The target is orotidine 5'-phosphate decarboxylase from Gracilibacillus.

Target sequence: MNKPFYLALDFRTADDVKTFISANDFYGVPVKVGMELFYREGRPMIDWLKQHDHPIFLDLKLHDIPTTVEKAMYNLGSLGVDIVNVHASGGSEMIIAAKRGLEAGSVNKVPKLIAVTILTSMDENVLHKELNIQQPLNVAVERLALLTKESGADGGVVCSAHEVERIKKFVEIHS

Starting minibinder: MPDRVRGRERILLNPLDTDGSPLRVPPPTEDVSVRQIDDGSGMPSFQIELNAAGATPSERRRRVLDAVRRI

The two are predicted to dock like this:
Amino acid sequence: MNKPFYLALDFRTADDVKTFISANDFYGVPVKVGMELFYREGRPMIDWLKQHDHPIFLDLKLHDIPTTVEKAMYNLGSLGVDIVNVHASGGSEMIIAAKRGLEAGSVNKVPKLIAVTILTSMDENVLHKELNIQQPLNVAVERLALLTKESGADGGVVCSAHEVERIKKFVEIHS
Amino acid sequence: MPDRVRGRERILLNPLDTDGSPLRVPPPTEDVSVRQIDDGSGMPSFQIELNAAGATPSERRRRVLDAVRRI
Repeated sequence: MNKPFYLALDFRTADDVKTFISANDFYGVPVKVGMELFYREGRPMIDWLKQHDHPIFLDLKLHDIPTTVEKAMYNLGSLGVDIVNVHASGGSEMIIAAKRGLEAGSVNKVPKLIAVTILTSMDENVLHKELNIQQPLNVAVERLALLTKESGADGGVVCSAHEVERIKKFVEIHS
Repeated sequence: MPDRVRGRERILLNPLDTDGSPLRVPPPTEDVSVRQIDDGSGMPSFQIELNAAGATPSERRRRVLDAVRRI
């Protein structure tokens, strides 16, 4: 596989996941586990995936005060997943605390920490009128990407596949 | 759901890293189509529809991963 892609396991139950993986011989393929599956199945789902050699992106987008995120990330680090994430809008102190918790909780390898800038479900109207952020959407994304890099996250501040390289170059130039 | 759609899988992929090359939607084949979708997750997404009635699991794997390589 020339580019890192993750199979999104957007299933409700572990049985649906196992059926999907066996029906397509997807053992060992990188997967993304989100809130629906993780909140229902928890650690046993992660353990099963690791037993079958799947790299795991645990996509929970943590967002809380720094001490809470640090403690939660300690627990996530102990799961042996490969990537975790936060909302960049939690600010630099939260992002720093997240990385600190991951490092303290991890045994063999520290998961990469990425931050999500603005969700693709949000448009200019939501950003301006509901969140009271009066910057153009692109500017808000760029600012959060810089914040993420400066706070020591491992990168991956992504809104869209075709924007990834532009945002990376912007961060490199302005950091 | 019974076997009515067993040959058609909606497989969602999220790119997480790139070398700066544009991602693209490859032309469809009889067995596989790809489209870029917005699933609202805050991550770019691609949907692969696999029409693989009668295909073995290994054949399904190969067809999907080949399609991913062309993205």

Nothing here is measured in a laboratory: the structures are predicted, and each effect is judged by how the predicting model scores the interface.

Round 1 makes I71Q at the binder's C-terminus, where Ile71 only grazes target Lys3. Predicted affinity decreases sharply, and the starting design remains the incumbent. Gln71 rests against that lysine, but the binder shifts its pose, and its Arg60 loses a hydrogen bond to the backbone of target Ala23. The cost may lie in this rearrangement, since the local contact does not explain it.

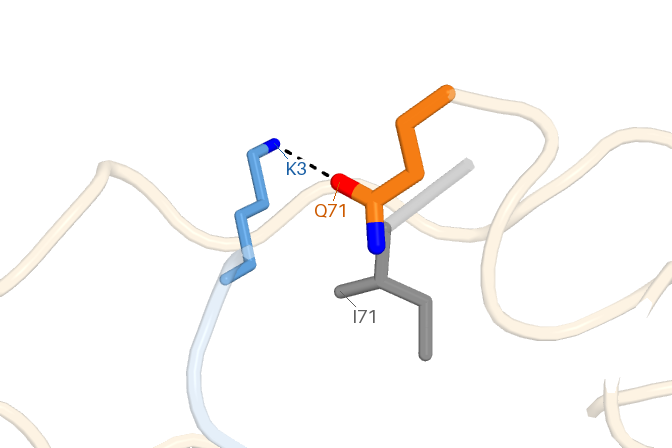
I71Q beside target Lys3, with the old binder laid onto the new pose, the old side chain gray, the new one orange and target residues blue. Each close-up shows one of several predicted models, with close polar atoms joined by dashes; the text follows the consensus of the predictions, so the two can differ.

Round 2 combines L13I+V68I+R69E. Leu13, in the binder's first strand, lies against target Phe5 and Leu7; in its second helix, Val68 touches target Phe5, and Arg69 brushes target Met1 and Asn2. The variant is superior by the score and becomes the incumbent. Ile13 retains only the Leu7 contact, Ile68 stays on Phe5, and Glu69 skims Asn2, while binder Asn14 gains a hydrogen bond to target Lys32. Isoleucine suits strands and is larger than valine, so either hydrophobic mutation could help, but none of the three is isolated.

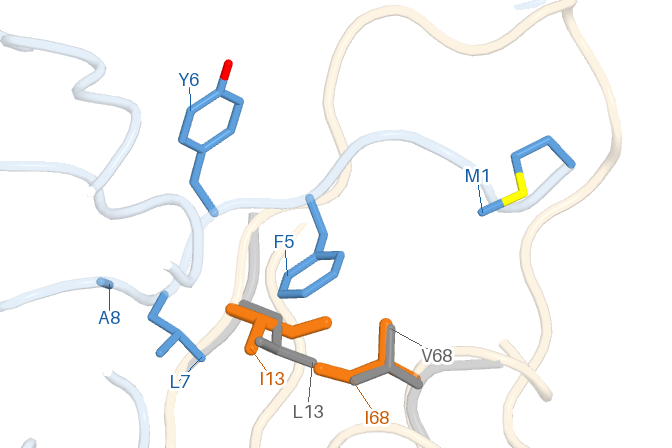
L13I+V68I with target Met1, Phe5, Tyr6, Leu7 and Ala8.

Round 3 tries L12K, at a strand residue whose backbone pairs with that of target Ala8. Predicted affinity increases, and the mutation is kept. Lys12 preserves the pairing, leans on Ala8 and forms a salt bridge with target Asp10, which plausibly outweighs its nearness to the positive target Lys32. Farther away, binder Gly40 gains backbone hydrogen bonds with target Thr120 and Ser121.

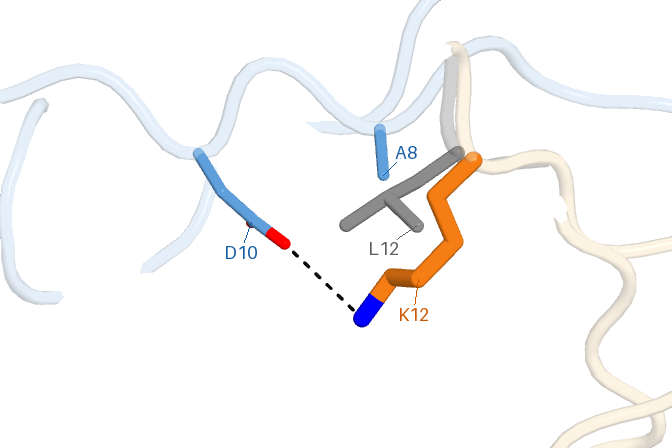
L12K with target Ala8 and Asp10.

Round 4 places S21F in a binder loop, where serine has only glancing contact with target Lys3. The score is essentially unchanged, and the incumbent stands. Phe21 lies against the lysine, but binder Leu23 loses its contact there and binder Ile68 leaves target Met1, so gain and loss may cancel.

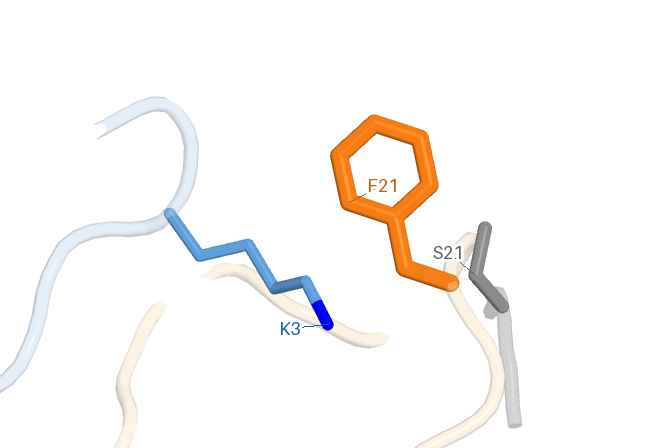
S21F beside target Lys3.

Round 5 introduces E9K+L65F+E69N. Binder Glu9 hydrogen-bonds to target Asn24, Leu65 touches target Phe5, and Glu69 meets target Met1 and bonds to its backbone. The variant is inferior by the score and is dropped. Phe65 reaches target Phe5, Phe26 and Val29, and Asn69 bonds to target Asn2 and the Lys3 backbone, but Lys9 scarcely meets Asn24 and the binder's Gly40 bonds disappear. The polar losses may outweigh the wider packing, though no single mutation can be blamed.

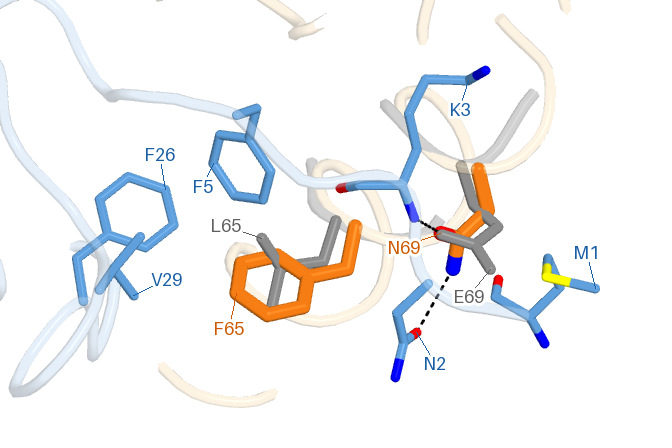
L65F+E69N with target Met1, Asn2, Lys3, Phe5, Phe26 and Val29.

Round 6 makes E9L alone, replacing the same hydrogen-bond partner of target Asn24. Predicted affinity decreases, so Glu9 stays. Leu9 touches the asparagine but has no polar group to offer its amide, and the binder's Gly40 bonds again vanish. Together with the previous round, this suggests that position 9 needs a hydrogen-bond acceptor, which neither a leucine nor a lysine side chain supplies.

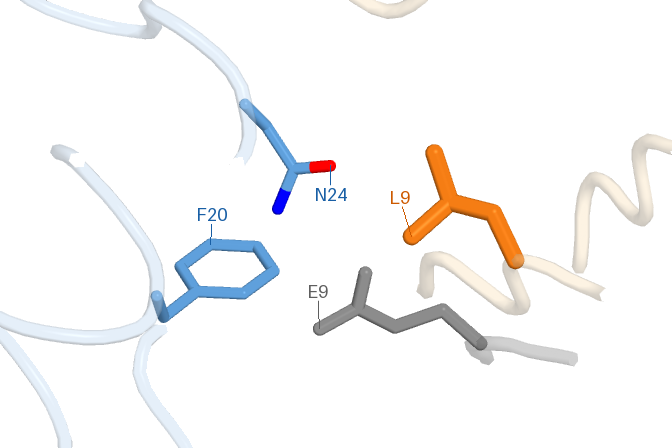
E9L with target Phe20 and Asn24.

Round 7 tests G20A+L50V+R61H. Binder Gly20 grazes target Glu165 and Lys168, and Leu50 grazes target Asn24; Arg61 lies along target Asp25 and Phe26 and bonds to the backbones of Asp25 and Tyr27. The combination is inferior by the score and is set aside. His61 keeps the packing and the Asp25 bond but loses Tyr27, Ala20 remains peripheral, and Val50 has no lasting contact. Histidine's shorter reach is one possible cause among these changes.

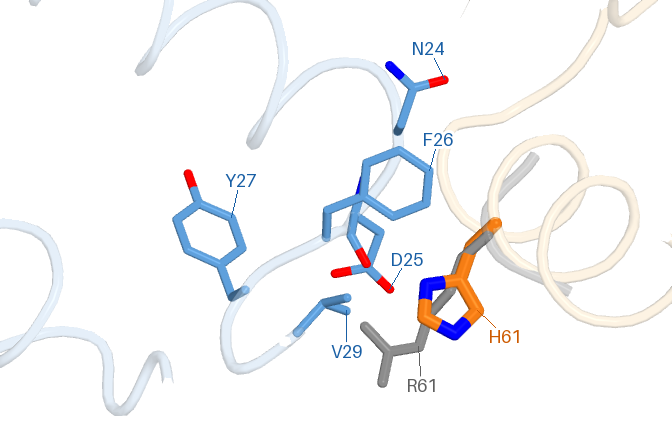
R61H with target Asn24, Asp25, Phe26, Tyr27 and Val29.

Round 8 makes Q36M in the binder's second strand, where glutamine has no persistent target contact. Predicted affinity holds level, and the mutation is not adopted. Met36 finds no steady partner either, which probably explains the indifference.

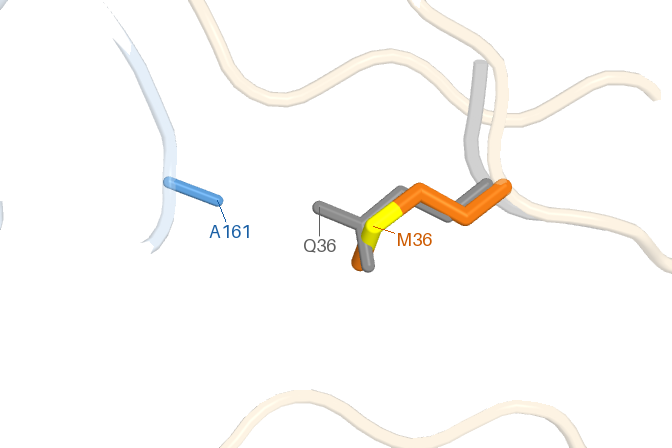
Q36M with target Ala161.

Round 9 turns to P15V in the first strand, where proline lightly touches target Pro4 and Phe5. Predicted affinity increases, giving a new incumbent. Val15 settles against target Met1 and Lys3, and the adjoining binder loop engages that lysine through salt bridges from Asp17 and Asp19 and a backbone hydrogen bond from Ser21. Valine favors an extended backbone, and removing proline's ring may free the loop to take this position. The gain comes although binder Leu16 leaves target Tyr6 and binder Gly40 loses its bond to target Thr120.

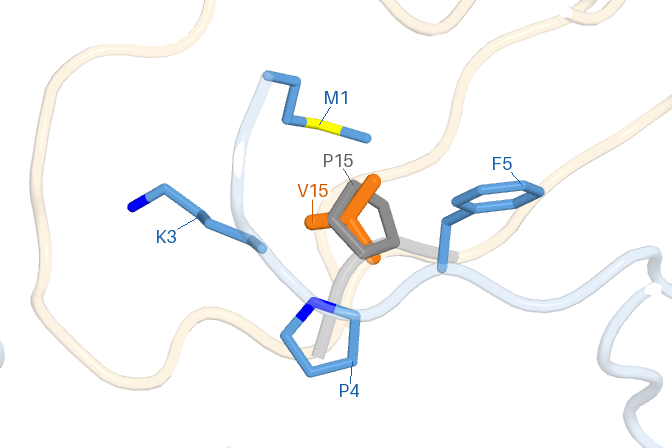
P15V with target Met1, Lys3, Pro4 and Phe5.

Round 10 brings N14M+S21Y+R61Y. Binder Asn14 pairs with the backbone of target Tyr6 and bonds to target Lys32, Ser21 bonds to target Lys3, and Arg61 to the target backbone at Asp25 and Tyr27. Predicted affinity decreases, and the incumbent is retained. Met14 keeps the pairing but not the lysine bond, Tyr21 loses steady contact, and Tyr61 packs without hydrogen bonding. Binder Ile13 and Val15 also lose packing. The missing polar links probably contribute, in unknown shares.

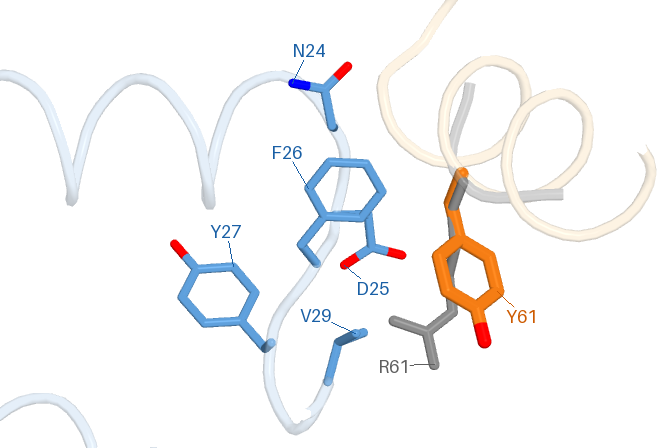
R61Y with target Asn24, Asp25, Phe26, Tyr27 and Val29.

Round 11 makes G40S in a binder loop that skims target Leu119 and Thr120. The variant is comparable by the score and is not kept. Ser40 brushes those residues and target Lys61, and the backbone of binder Asp39 gains a bond to Thr120. Small adjustments in this loop seem to count for little.

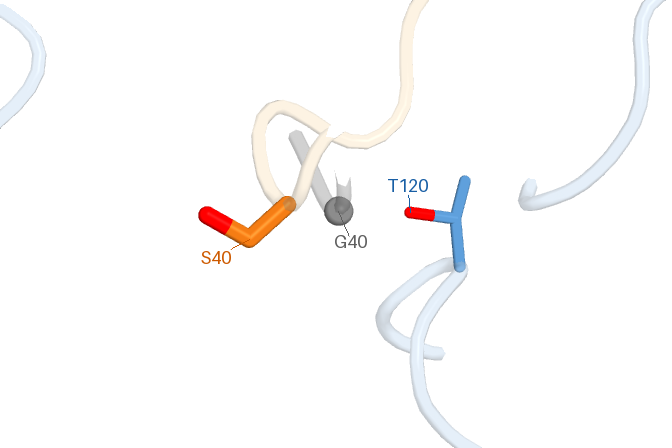
G40S beside target Thr120.

Round 12 tries N14F, replacing the asparagine that pairs with target Tyr6 and bonds to target Lys32. Predicted affinity is about the same, so Asn14 remains. Phe14 preserves the backbone pairing and lies against target Ala8 and Lys32, while binder Gly40 regains its backbone bonds. These gains may offset the lost side-chain bond, or that bond may be worth little.

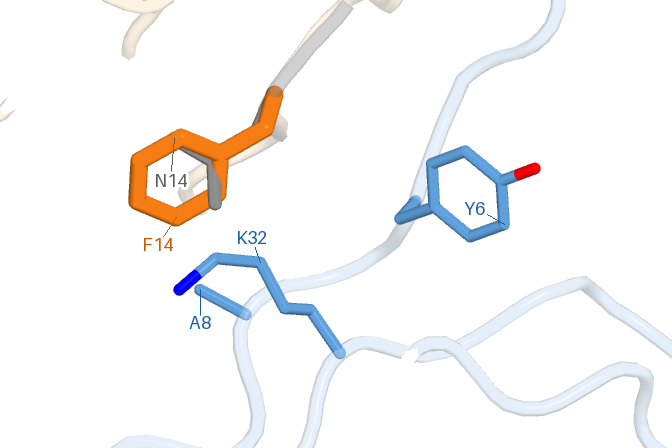
N14F with target Tyr6, Ala8 and Lys32.

Round 13 makes V64I, where the binder helix meets target Phe26. The score hardly moves, and the incumbent stays. Ile64 touches the same ring while binder Arg61 loses contact with it, so the extra carbon appears to redistribute packing without improving it.

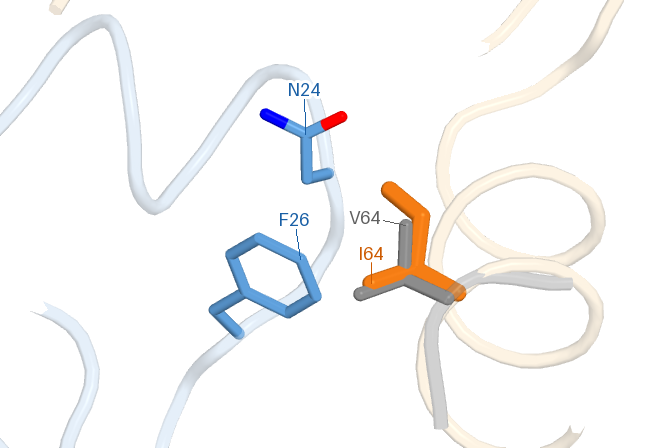
V64I with target Asn24 and Phe26.

Round 14 tests S21A, at a serine that bonds to target Lys3 through both backbone and side chain. Predicted affinity is effectively unchanged, and serine is retained. Ala21 keeps the backbone bond, suggesting that the hydroxyl is dispensable.

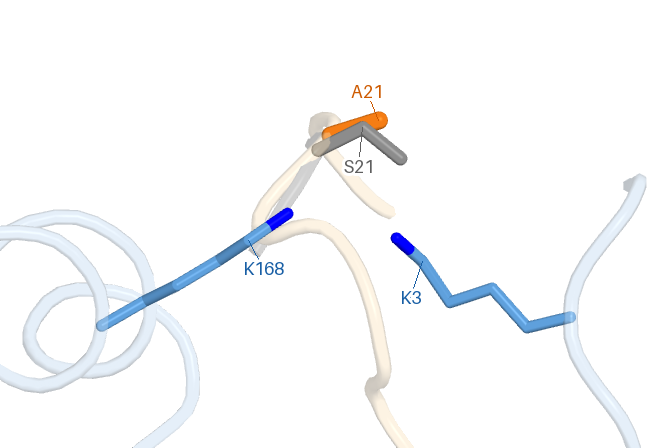
S21A with target Lys3 and Lys168.

Round 15 reverses a charge with E69K, where glutamate now shares a backbone hydrogen bond with target Met1. The two designs are about equal by the score, and Glu69 stays. Lys69 makes the same bond, as expected of a contact that does not involve the side chain.

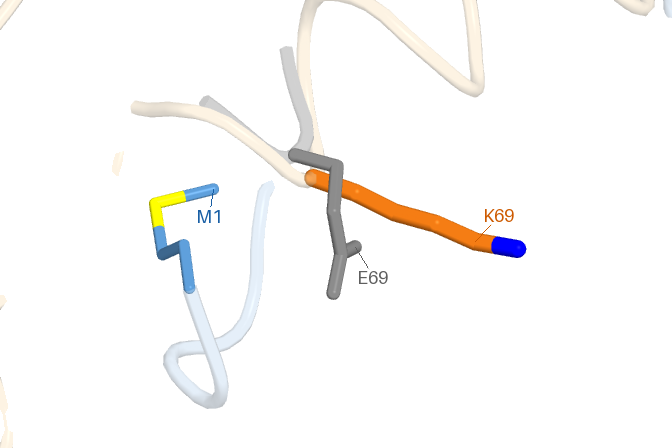
E69K beside target Met1.

Round 16 applies P57A+R61Q+L65M along the binder helix. Pro57 covers target Ala23, Asn24 and Asp25, Arg61 bonds to the target backbone at Asp25 and Tyr27, and Leu65 touches target Phe5. Predicted affinity stays roughly level, leaving the incumbent in place. Ala57 meets only Asn24, and Gln61 packs without the bonds, while Met65 moves to target Phe26 and Val29 and binder Leu16 reaches target Ile173. New packing may compensate, so arginine's bonds do not appear essential.

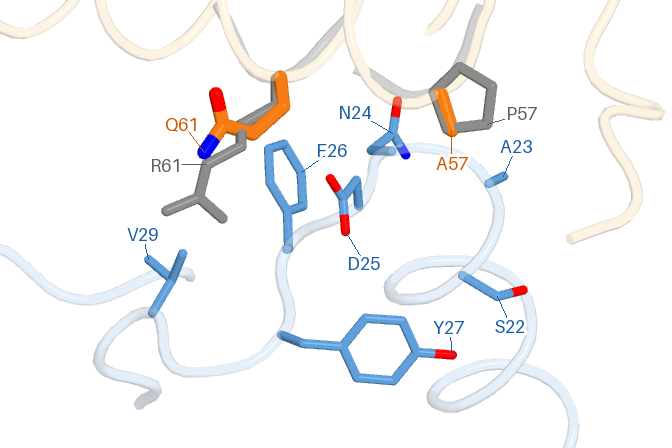
P57A+R61Q with target Ser22 through Tyr27 and Val29.

Round 17 joins D38E+I68F+E69W. Binder Asp38 hydrogen-bonds to target Thr120, Ile68 rests on target Phe5, and Glu69 has its backbone bond with target Met1. The variant is inferior by the score and is discarded. Glu38 hardly touches Thr120, Phe68 meets target Lys3 and Phe5, and Trp69 trades the backbone bond for packing on target Asn2 and Phe5. Binder Val15 and Leu23 lose Met1, and binder Asp17 loses its salt bridge to Lys3. The large rings may disturb the target's N-terminus, although the lost Thr120 bond could also matter.

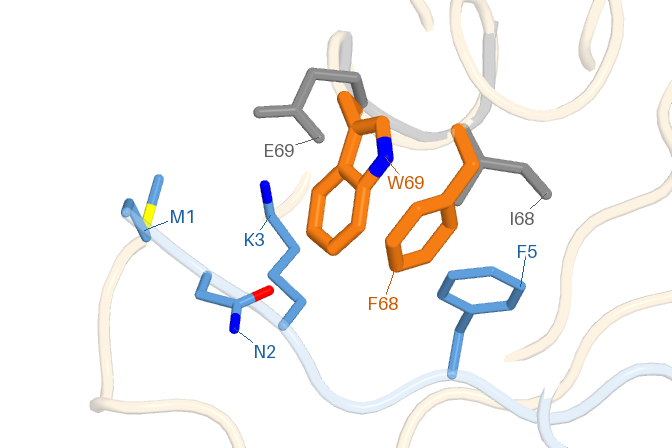
I68F+E69W with target Met1, Asn2, Lys3 and Phe5.

The best design is the incumbent from round 9, which carries L12K+L13I+P15V+V68I+R69E and is far superior to the start by the score.

Final sequence: MPDRVRGRERIKINVLDTDGSPLRVPPPTEDVSVRQIDDGSGMPSFQIELNAAGATPSERRRRVLDAIERI

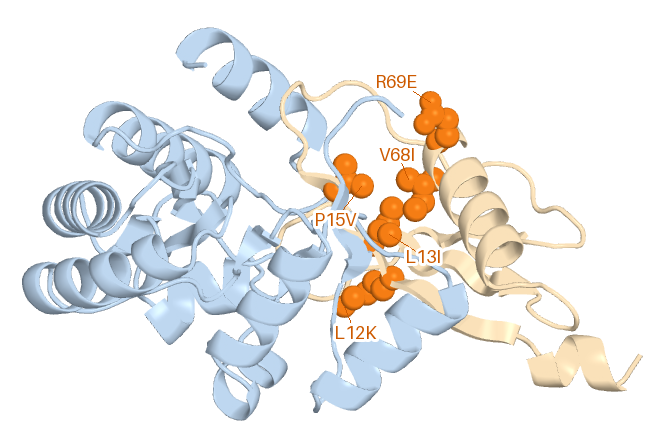
The whole final complex, with the target pale blue, the binder pale orange and side chains that differ from the start as orange spheres.

The predictions favor a binder strand whose residues 12, 14 and 16 pair with the backbone of target Ala8, Tyr6 and Pro4. The clearest preferences, each shown by a single mutation, are lysine at binder position 12, facing target Asp10, and valine over proline at 15, with binder Asp17 and Asp19 then engaging target Lys3. Position 9 appears to need an acceptor for target Asn24. Aliphatic side chains at binder positions 11, 13, 64, 65 and 68 cover the hydrophobic patch of target Phe5, Leu7, Phe20 and Phe26. Arginine at 61 suits the target backbone at Asp25 and Tyr27, though glutamine is tolerated in one combination.

The predictions disfavor glutamine in place of binder Ile71 most strongly, and leucine at 9 as well. Less certainly, because the mutations come in groups, they disfavor rings at 61 and bulky aromatics at 68 and 69. The single mutations tried at binder positions 14, 21, 36, 40, 64 and 69 leave predicted affinity about where it is, so an added contact is not in itself an improvement.